# Nanobody substitutions against a ParB/Sulfiredoxin domain-containing protein

Target, a ParB/Sulfiredoxin domain-containing protein from the Terrabacteria group: MITKKVLLKTILFQNKPNEILKQSILQRGMAIPVRVNEVEEGYVCLDGHQRLTCLKELGKQEAMVCIENNFKKAGSGFWGHTQNHH

Starting nanobody, numbered sequentially along the chain: QVQLVETGGGLVQTGGSLRLSCKASGRNFRYLSLGWFRQAPGKERDFVAKIGAIGGTTTYADSVKGRFTISRDNASNMVYLLMNNLKPEDTAVYYCAARRLTRKSEVPPDTFHYWGQGTQVTVSS

Folding the sequences together gives this model.
């Protein structure tokens, strides 16, 4: 597991707004990195779509990510099935 | 399997404009990198433009830079090529192409795996 800060624009994620979570992040920050796979163009979100959406809406430029080695098959549609766990 | 269908080709005068459209079938369009290529009779297929899946990064061949604009609409599974200030040398069959995102450590050479049937663009003097 590698944890690092990356530009939000380099992360592919689904838009999933959550106003309660956004206010929590604004007040307390985001303690747990979002989970991603590293791909040729950047990162694909595995878990944390709501948190990333909140960061984008708050105008943040970066997010903490945890780079995982357990890849879903590229082009299989598996990434489209990732549940939002925030 | 991704299927790609181009539309919008035709005959246009030098200096004119056309917009090509490409509809992608299948799931997970958001995970595709997309491009346009062209082929004149008796020539090799040439790169025209590409647009990434992440961040929407665009790249253009030098011969079309400043005249052509690639864009995508993930909601409609569409990729577009706006062609302005067309010249006779732009005459070709234009192909829409797609490539799935892969692991960074497993990236093959710059290749596109899915291709449309092509649409003819003819630029007259």
């Amino acid at each position: 597991m590698i944890t690092k800060k990356v530009l939000l624009k380099t992360i592919l994620f689904q838009n999933k707004p959550n106003e309660i979570l956004k206010q929590s992040i604004l007040q307390r920050g985001m303690a747990i990195p979002v989970r991603v796979n590293e791909v040729e163009e950047g990162y694909v979100c595995l878990d944390g779509h709501q948190r990333l959406t909140c960061l984008k809406e708050l105008g943040k430029q970066e997010a903490m990510v945890c780079i995982e080695n357990n890849f879903k098959k590229a082009g299989s549609g598996f990434w489209g099935h990732t549940q939002n766990h925030h | 399997q991704v299927q790609l269908v181009e539309t919008g080709g035709g005959l246009v005068q030098t200096g004119g404009s056309l917009r090509l459209s490409c509809k992608a079938s299948g799931r997970n369009f958001r995970y595709l990198s997309l491009g346009w290529f062209r082929q004149a009779p008796g020539k090799e297929r040439d790169f025209v433009a590409k647009i990434g899946a992440i961040g929407g990064t665009t790249t253009y061949a030098d011969s079309v830079k400043g005249r052509f604009t690639i864009s995508r609409d993930n909601a409609s599974n569409m990729v577009y090529l706006l062609m302005n200030n067309l010249k006779p040398e732009d005459t070709a069959v234009y192909y829409c192409a797609a490539r799935r995102l892969t692991r960074k450590s497993e990236v093959p050479p710059d290749t596109f795996h899915y291709w449309g049937q092509g649409t003819q663009v003819t630029v007259s003097s």

All structures and binding changes described here were computed, and none was measured experimentally.

## The nanobody's loops at the target's E38–E41 stretch and T10–L12 patch

Round 1 introduced S33→F/R103→G/K104→E into the nanobody, and predicted binding was much weaker. S33 had hydrogen-bonded to target E41, R103 had rested against target F71, and K104 had formed a salt bridge with target E38. The same variant also carried V107→T, at a position that only grazed target E40. It could not be placed reliably on the target. Putting a glutamate opposite E38 may have caused repulsion, but that substitution was not isolated.

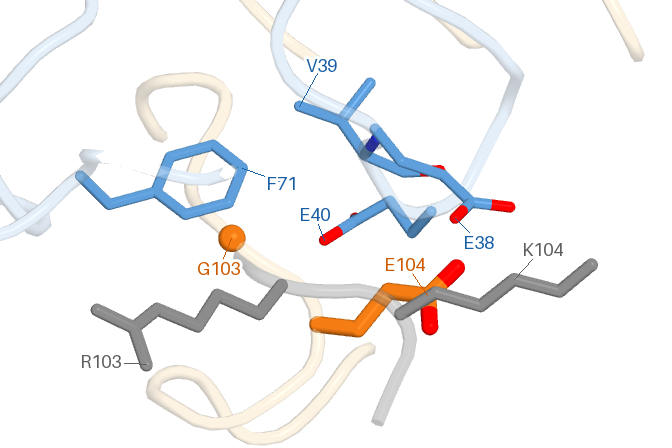
K104→E and R103→G near target E38, V39, E40 and F71, with old side chains gray, new ones orange and target residues blue. Throughout, dashed lines are the polar contacts of just the one model drawn; the discussion ignores those that don't recur across predictions.

In round 2, N28→K/Y31→Q/G55→L/L101→Y was disfavored by the calculation. N28 and G55 had been marginal contacts, whereas Y31 had lain against target L12, V44 and W79, and L101 against target E40, E41 and W79. No dependable pose emerged. Disturbing these two nonpolar contacts was a possible cause.

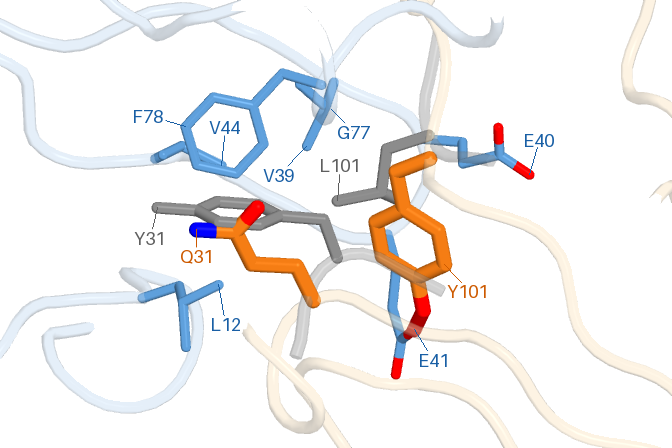
L101→Y and Y31→Q near target L12, V39, E40, E41 and V44.

Round 3 tested I54→W alone, which was predicted to impair binding severely. This CDR2 isoleucine had nestled among target T10, I11, L12, E41 and G42, while its backbone hydrogen-bonded to E41. The tryptophan variant had no well-defined placement, suggesting that the site could not accommodate a large, rigid ring.

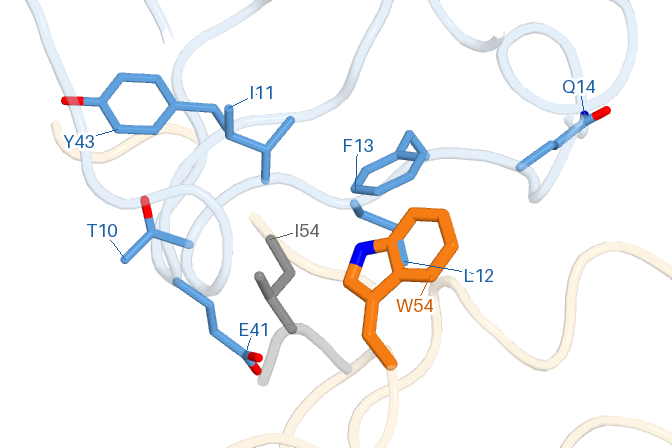
I54→W, laid onto the baseline pose, near target T10, I11, L12 and E41.

With R30→S/A53→R/I54→R/R100→T in round 4, the nanobody was far less likely to bind, by the model. R30 had touched target Q14, the backbones of A53 and I54 had bonded to target E41, and R100 had lacked a steady partner. The binding mode became uncertain. Although arginine complements glutamate in charge, two long side chains may have crowded this close approach.

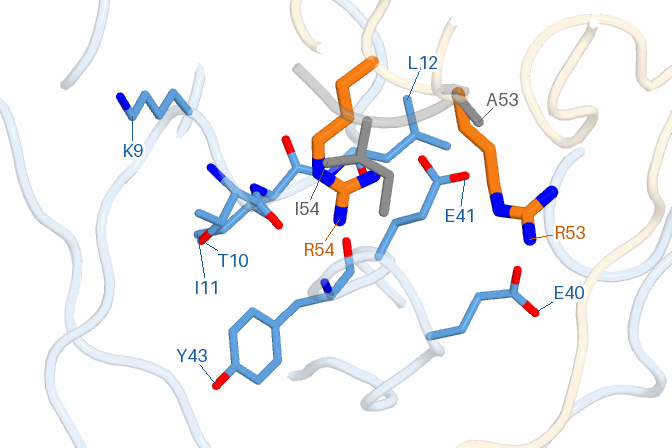
I54→R and A53→R, laid onto the baseline pose, near target T10, L12, E40 and E41.

Round 5, G55→D/R100→T/L101→F/R103→Y, gave much weaker predicted binding. Aromatic rings replaced L101, beside target E40, E41 and W79, and R103, beside target F71. The set also removed two positive charges and added a negative one, which plausibly suited the acidic target stretch poorly. Without a reliable pose, these explanations could not be separated.

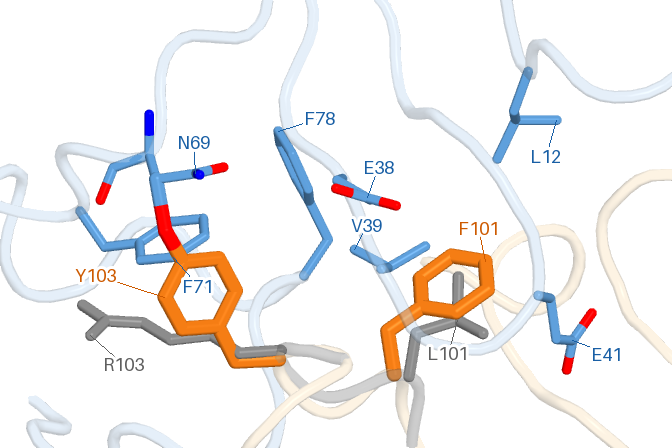
L101→F and R103→Y near target E38, V39, E41 and F71.

The calculation strongly disfavored I54→S in round 6, and again found no convincing pose. Serine could in principle keep the backbone bond to target E41, but offers little nonpolar surface to target T10, I11 and L12. Together with round 3, this suggested that position 54 needed a hydrophobic side chain of about isoleucine's size.

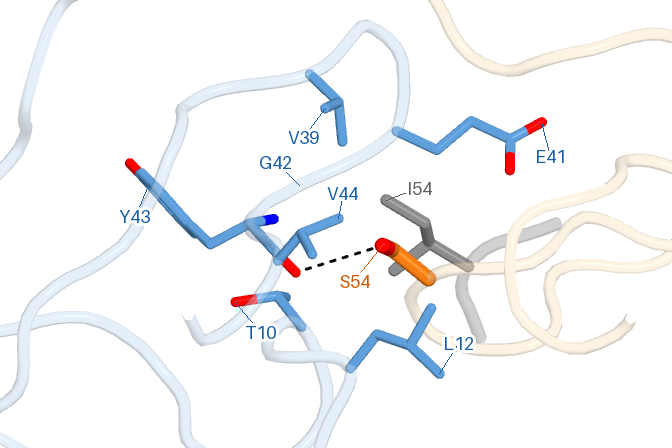
I54→S near target T10, L12, E41 and G42.

In round 7, Y31→H/A53→E/R99→Y/L101→V was predicted to impair binding greatly. It shrank both residues touching target W79, placed an acid where A53 had bonded to target E41, and removed the salt bridge from R99 to target E40. Any of these could have contributed, and the model settled on no clear arrangement. The starting nanobody remained the baseline.

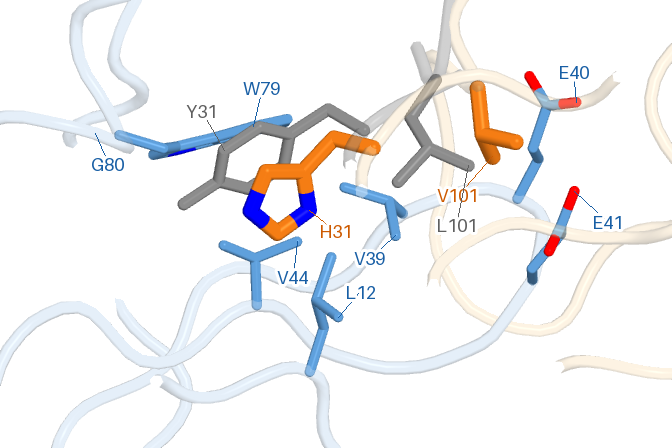
L101→V and Y31→H, laid onto the baseline pose, near target L12, E40, V44 and W79.

Round 8 combined L34→Y/G55→L/T102→K/K104→R, and predicted binding was stronger. G55 had only brushed target K9, whereas L55 lay against target K9, T10 and E41 and bonded to E41 through its backbone. R104 kept the salt bridge to target E38 and added a backbone pairing with it, hydrogen bonds to the backbones of target V39 and G42, and contact with target Y43. It also came near the like charge of target K4. K102 preserved the backbone bonds to target E40 but lost threonine's side-chain bond, and position 34 still had no steady contact.

The pose shifted. Nanobody G56 gained a backbone bond to target E41, while S33 and L101 lost their contacts with it, and R30 moved from target Q14 to L12 and the F13 backbone. The richer bonding along E38–G42 probably helped, though no single substitution could be credited. All four entered the baseline.

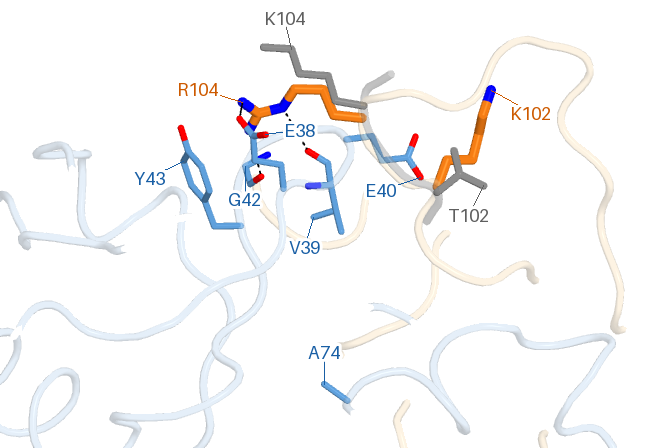
K104→R and T102→K near target E38, V39, E40, G42 and Y43.

Round 9 applied Y31→Q/G52→S/L101→F/R104→S to this baseline and was heavily disfavored. Y31 had covered target L12 and V44, G52 had skimmed target E41, and L101 had met target V39 and E40. Serine at 104 could not reproduce arginine's salt bridge to target E38. The variant had no trustworthy pose, so the loss could not be apportioned.

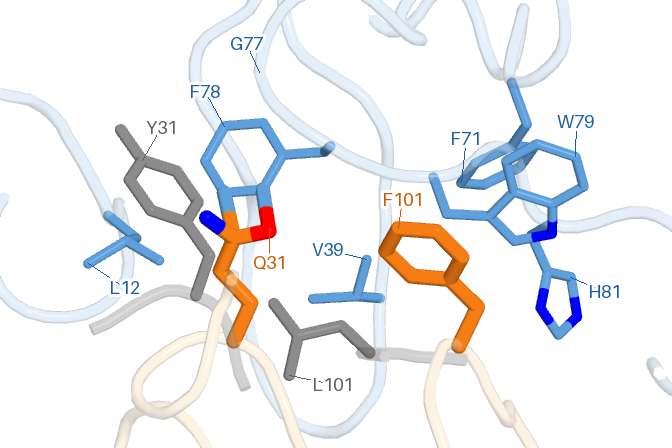
L101→F and Y31→Q near target L12, V39, F78 and W79.

## Nanobody residues facing target E40

In round 10, S33→V was predicted to improve binding. Serine and valine both made only glancing contact with target E40. Elsewhere, nanobody R104 lost its contact with target Y43 and its proximity to target K4. Relief of that repulsion, or a steadier CDR1, may have helped, but the contacts did not clearly explain the gain. V33 was carried into the baseline.

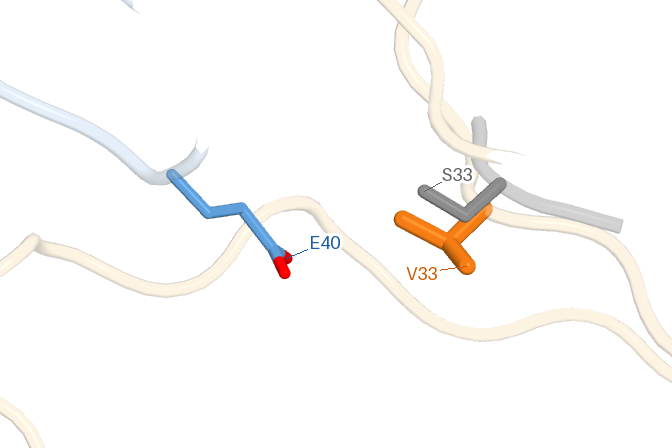
S33→V beside target E40.

R99→H, in round 11, left the nanobody much less likely to bind, by the model. Arginine had formed a salt bridge with target E40, while the shorter, mostly neutral histidine made no steady contact. Nanobody L101 also lost its contact with E40, K102 lost one backbone bond to it, and R104 lost its backbone pairing with target E38. The salt bridge therefore appeared to hold the neighboring CDR3 residues in position.

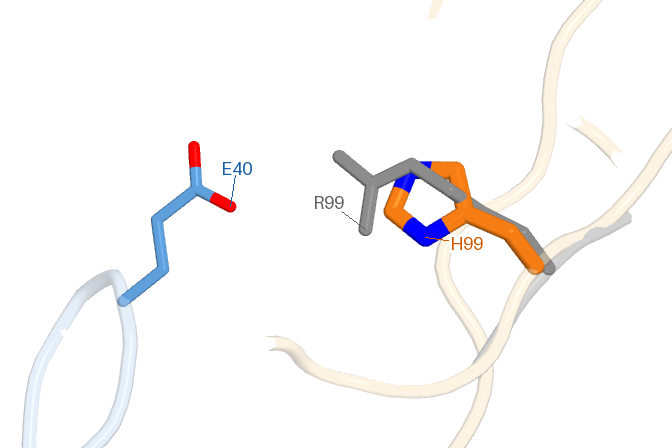
R99→H beside target E40.

## CDR1 at the target's L12–Q14 and F78–H81 segments

Round 12 tried R30→I, and predicted binding was essentially unchanged. Isoleucine kept the contact with target L12 but lost the hydrogen bond to the target F13 backbone, while nanobody Y31 picked up target G80. That bond seemed dispensable when the nonpolar contact survived. The baseline kept R30.

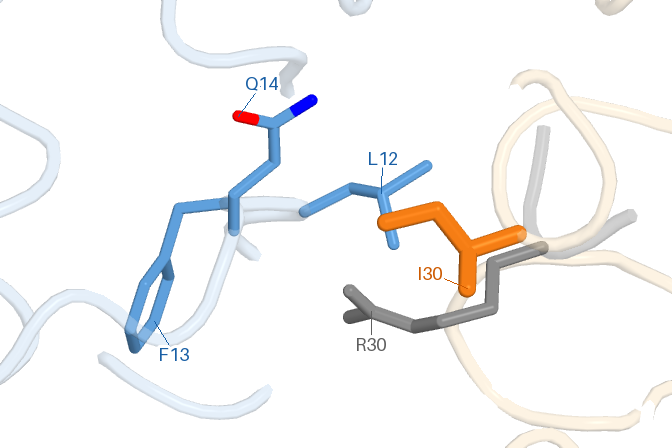
R30→I near target L12, F13 and Q14.

The calculation was similarly indifferent to R27→Q in round 13. The arginine's hydrogen bond to target H81 disappeared, and glutamine found no regular partner, implying that this bond contributed little. R27 stayed in the baseline.

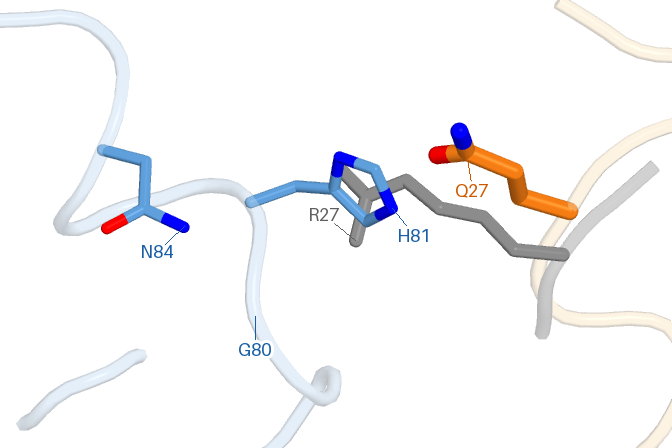
R27→Q near target G80, H81 and N84.

In round 14, Y31→W weakened predicted binding. Tyrosine had spanned target L12 and V44. Tryptophan kept L12 but exchanged V44 for target Q14 and F78. Touching more residues did not compensate, perhaps because tyrosine fitted the hydrophobic L12/V44 surface more closely.

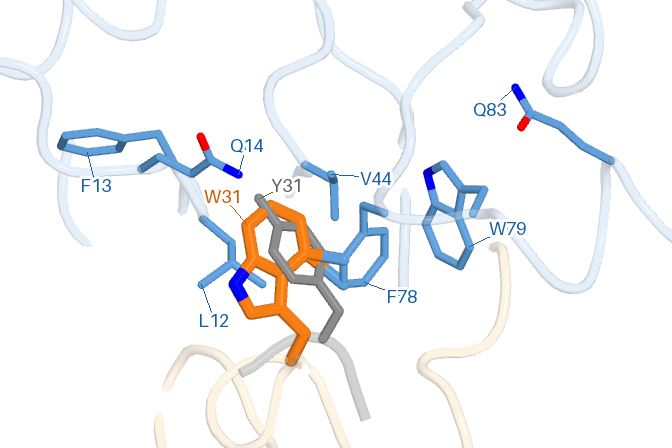
Y31→W near target L12, Q14, V44 and F78.

## CDR2 around target E41 and the adjoining loops

Round 15, L32→Y/L55→G/T57→I/K102→T, was predicted to impair binding. G55 retained a backbone bond to target E41 but gave up leucine's contacts with target K9, T10 and E41. I57 still touched E41, without either of threonine's hydrogen bonds to it. T102 regained its side-chain bond to target E40, and position 32 stayed off the interface. Nanobody A53 also lost its E41 bond, while R30 and L101 parted from target L12 and W79, respectively. A looser CDR2 grip was a plausible cause, though not an isolated one.

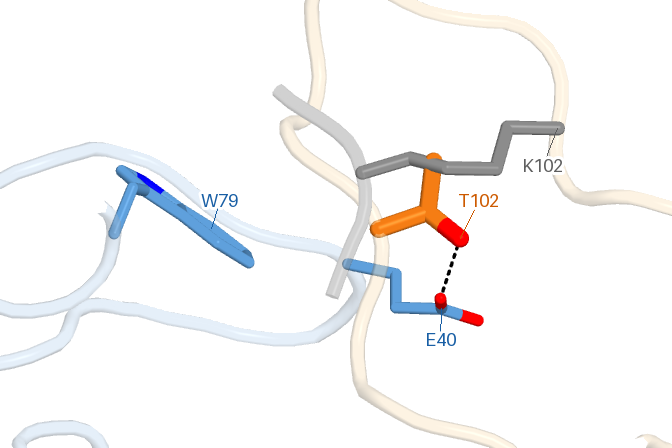
K102→T near target E40 and W79.

Predicted binding fell sharply with R30→H/A53→G/L55→V/Y114→F in round 16. H30 lost arginine's contacts with target L12 and F13. The shorter V55 kept target T10 and E41 but no longer reached K9, and nanobody L101 lost target W79. G53 preserved the backbone bond to E41, and position 114 had no steady partner before or after. These modest losses did not fully account for so large a drop.

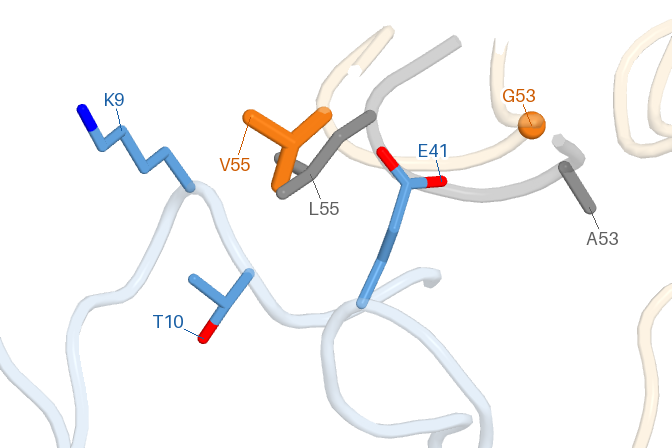
L55→V and A53→G near target K9, T10 and E41.

Round 17 tested V33→Q/G56→N/R100→K/L101→P, which the calculation disfavored. Q33 gained a hydrogen bond to target E40, N56 kept the backbone bond to target E41, and K100 settled against target F78. P101 traded leucine's contacts with target E40 and W79 for V39, V44 and F78. In the shifted pose, nanobody K50 and S105 bonded to E40, and R103 formed a salt bridge with target E38. However, R99 lost its salt bridge, K102 lost a backbone bond to E40, and R30 left target L12. As in round 11, the R99–E40 pairing seemed hard to replace.

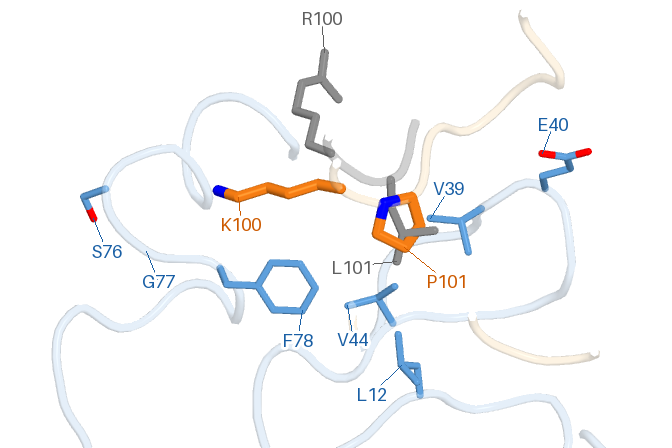
L101→P and R100→K near target V39, E40, V44 and F78.

In round 18, R27→P/Y31→M/L55→E/Y114→D made binding far less likely, by the model. P27 lost the bond to target H81, M31 kept target L12 but exchanged V44 for F78 and W79, and D114 remained out of contact. E55 formed a salt bridge with target K9 but lost leucine's contacts with target T10 and E41. The pose moved, and nanobody G56 and T57 lost their E41 bonds too. An acid so close to E41 may have pushed the loop away.

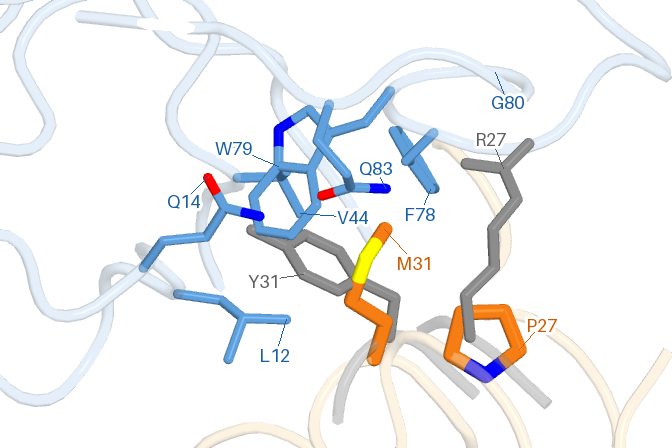
Y31→M and R27→P near target L12, V44, F78 and W79.

Round 19, Y31→I/L32→I/L55→I/G56→V, produced much weaker predicted binding. I31 left target L12 and V44 for F78 and W79, and position 32 still had no steady contact. I55 kept only its backbone bond to target E41, while V56 lost the bond glycine had made. In the altered pose, nanobody R30 gained target F78 and L101 gained E41, but T57 lost both E41 bonds and I54 lost target G42. Adjacent β-branched residues may have distorted the CDR2 turn, although the change at 31 could also have been responsible.

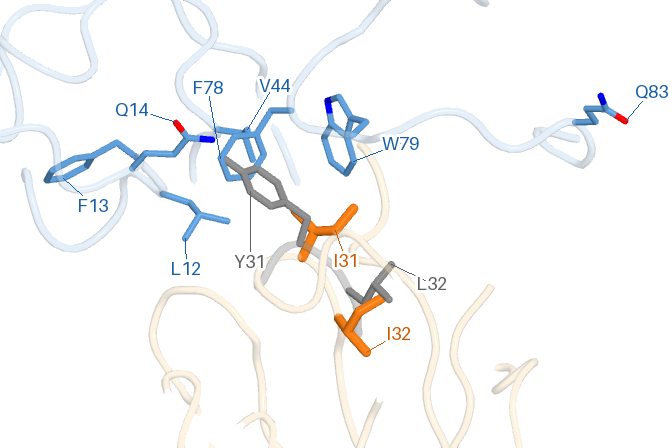
Y31→I and L32→I near target L12, V44, F78 and W79.

## The interface as a whole

The best design was the round 10 baseline, carrying S33→V/L34→Y/G55→L/T102→K/K104→R. Its predicted binding was far stronger than that of the starting nanobody, and its interface was modelled with moderate confidence.

Final nanobody: QVQLVETGGGLVQTGGSLRLSCKASGRNFRYLVYGWFRQAPGKERDFVAKIGAILGTTTYADSVKGRFTISRDNASNMVYLLMNNLKPEDTAVYYCAARRLKRRSEVPPDTFHYWGQGTQVTVSS

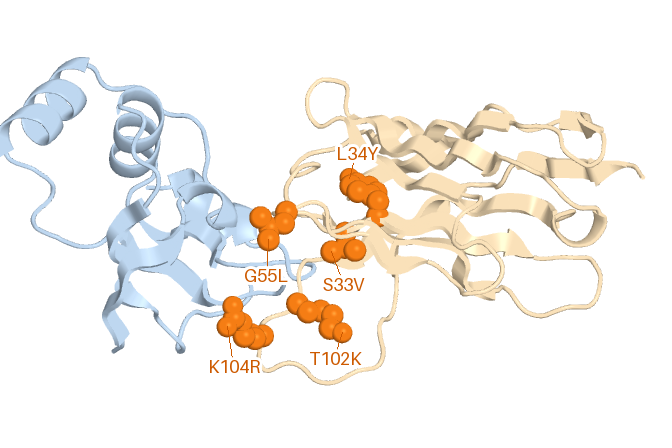
The whole final complex, with the target pale blue, the nanobody pale orange and side chains that differ from the start as orange spheres.

The predictions favored a binder that gripped the target's acidic E38–E41 stretch with two loops. In CDR3, that meant arginine at 99 for target E40, backbone bonds from 102 to the same residue, and a long basic side chain at 104 for target E38. In CDR2, residues 53–57 surrounded target E41 with backbone hydrogen bonds, supported by glycine at 56 and the hydroxyl of T57.

Around this polar core, the model preferred closely fitted nonpolar contacts: isoleucine at 54 against target T10 and L12, leucine at 55 against K9 and T10, and tyrosine at 31 across L12 and V44. Valine was favored over serine at 33. Leucine at 101 was never bettered, though it was only varied in combination, and the hydrogen bonds from R27 and R30 each appeared expendable.

The calculations argued against a much larger or smaller residue at 54, tryptophan at 31, and losing the R99 salt bridge. Less directly, they disfavored acids near the target's glutamates, and new contacts gained at the expense of the bonds to target E40 and E41.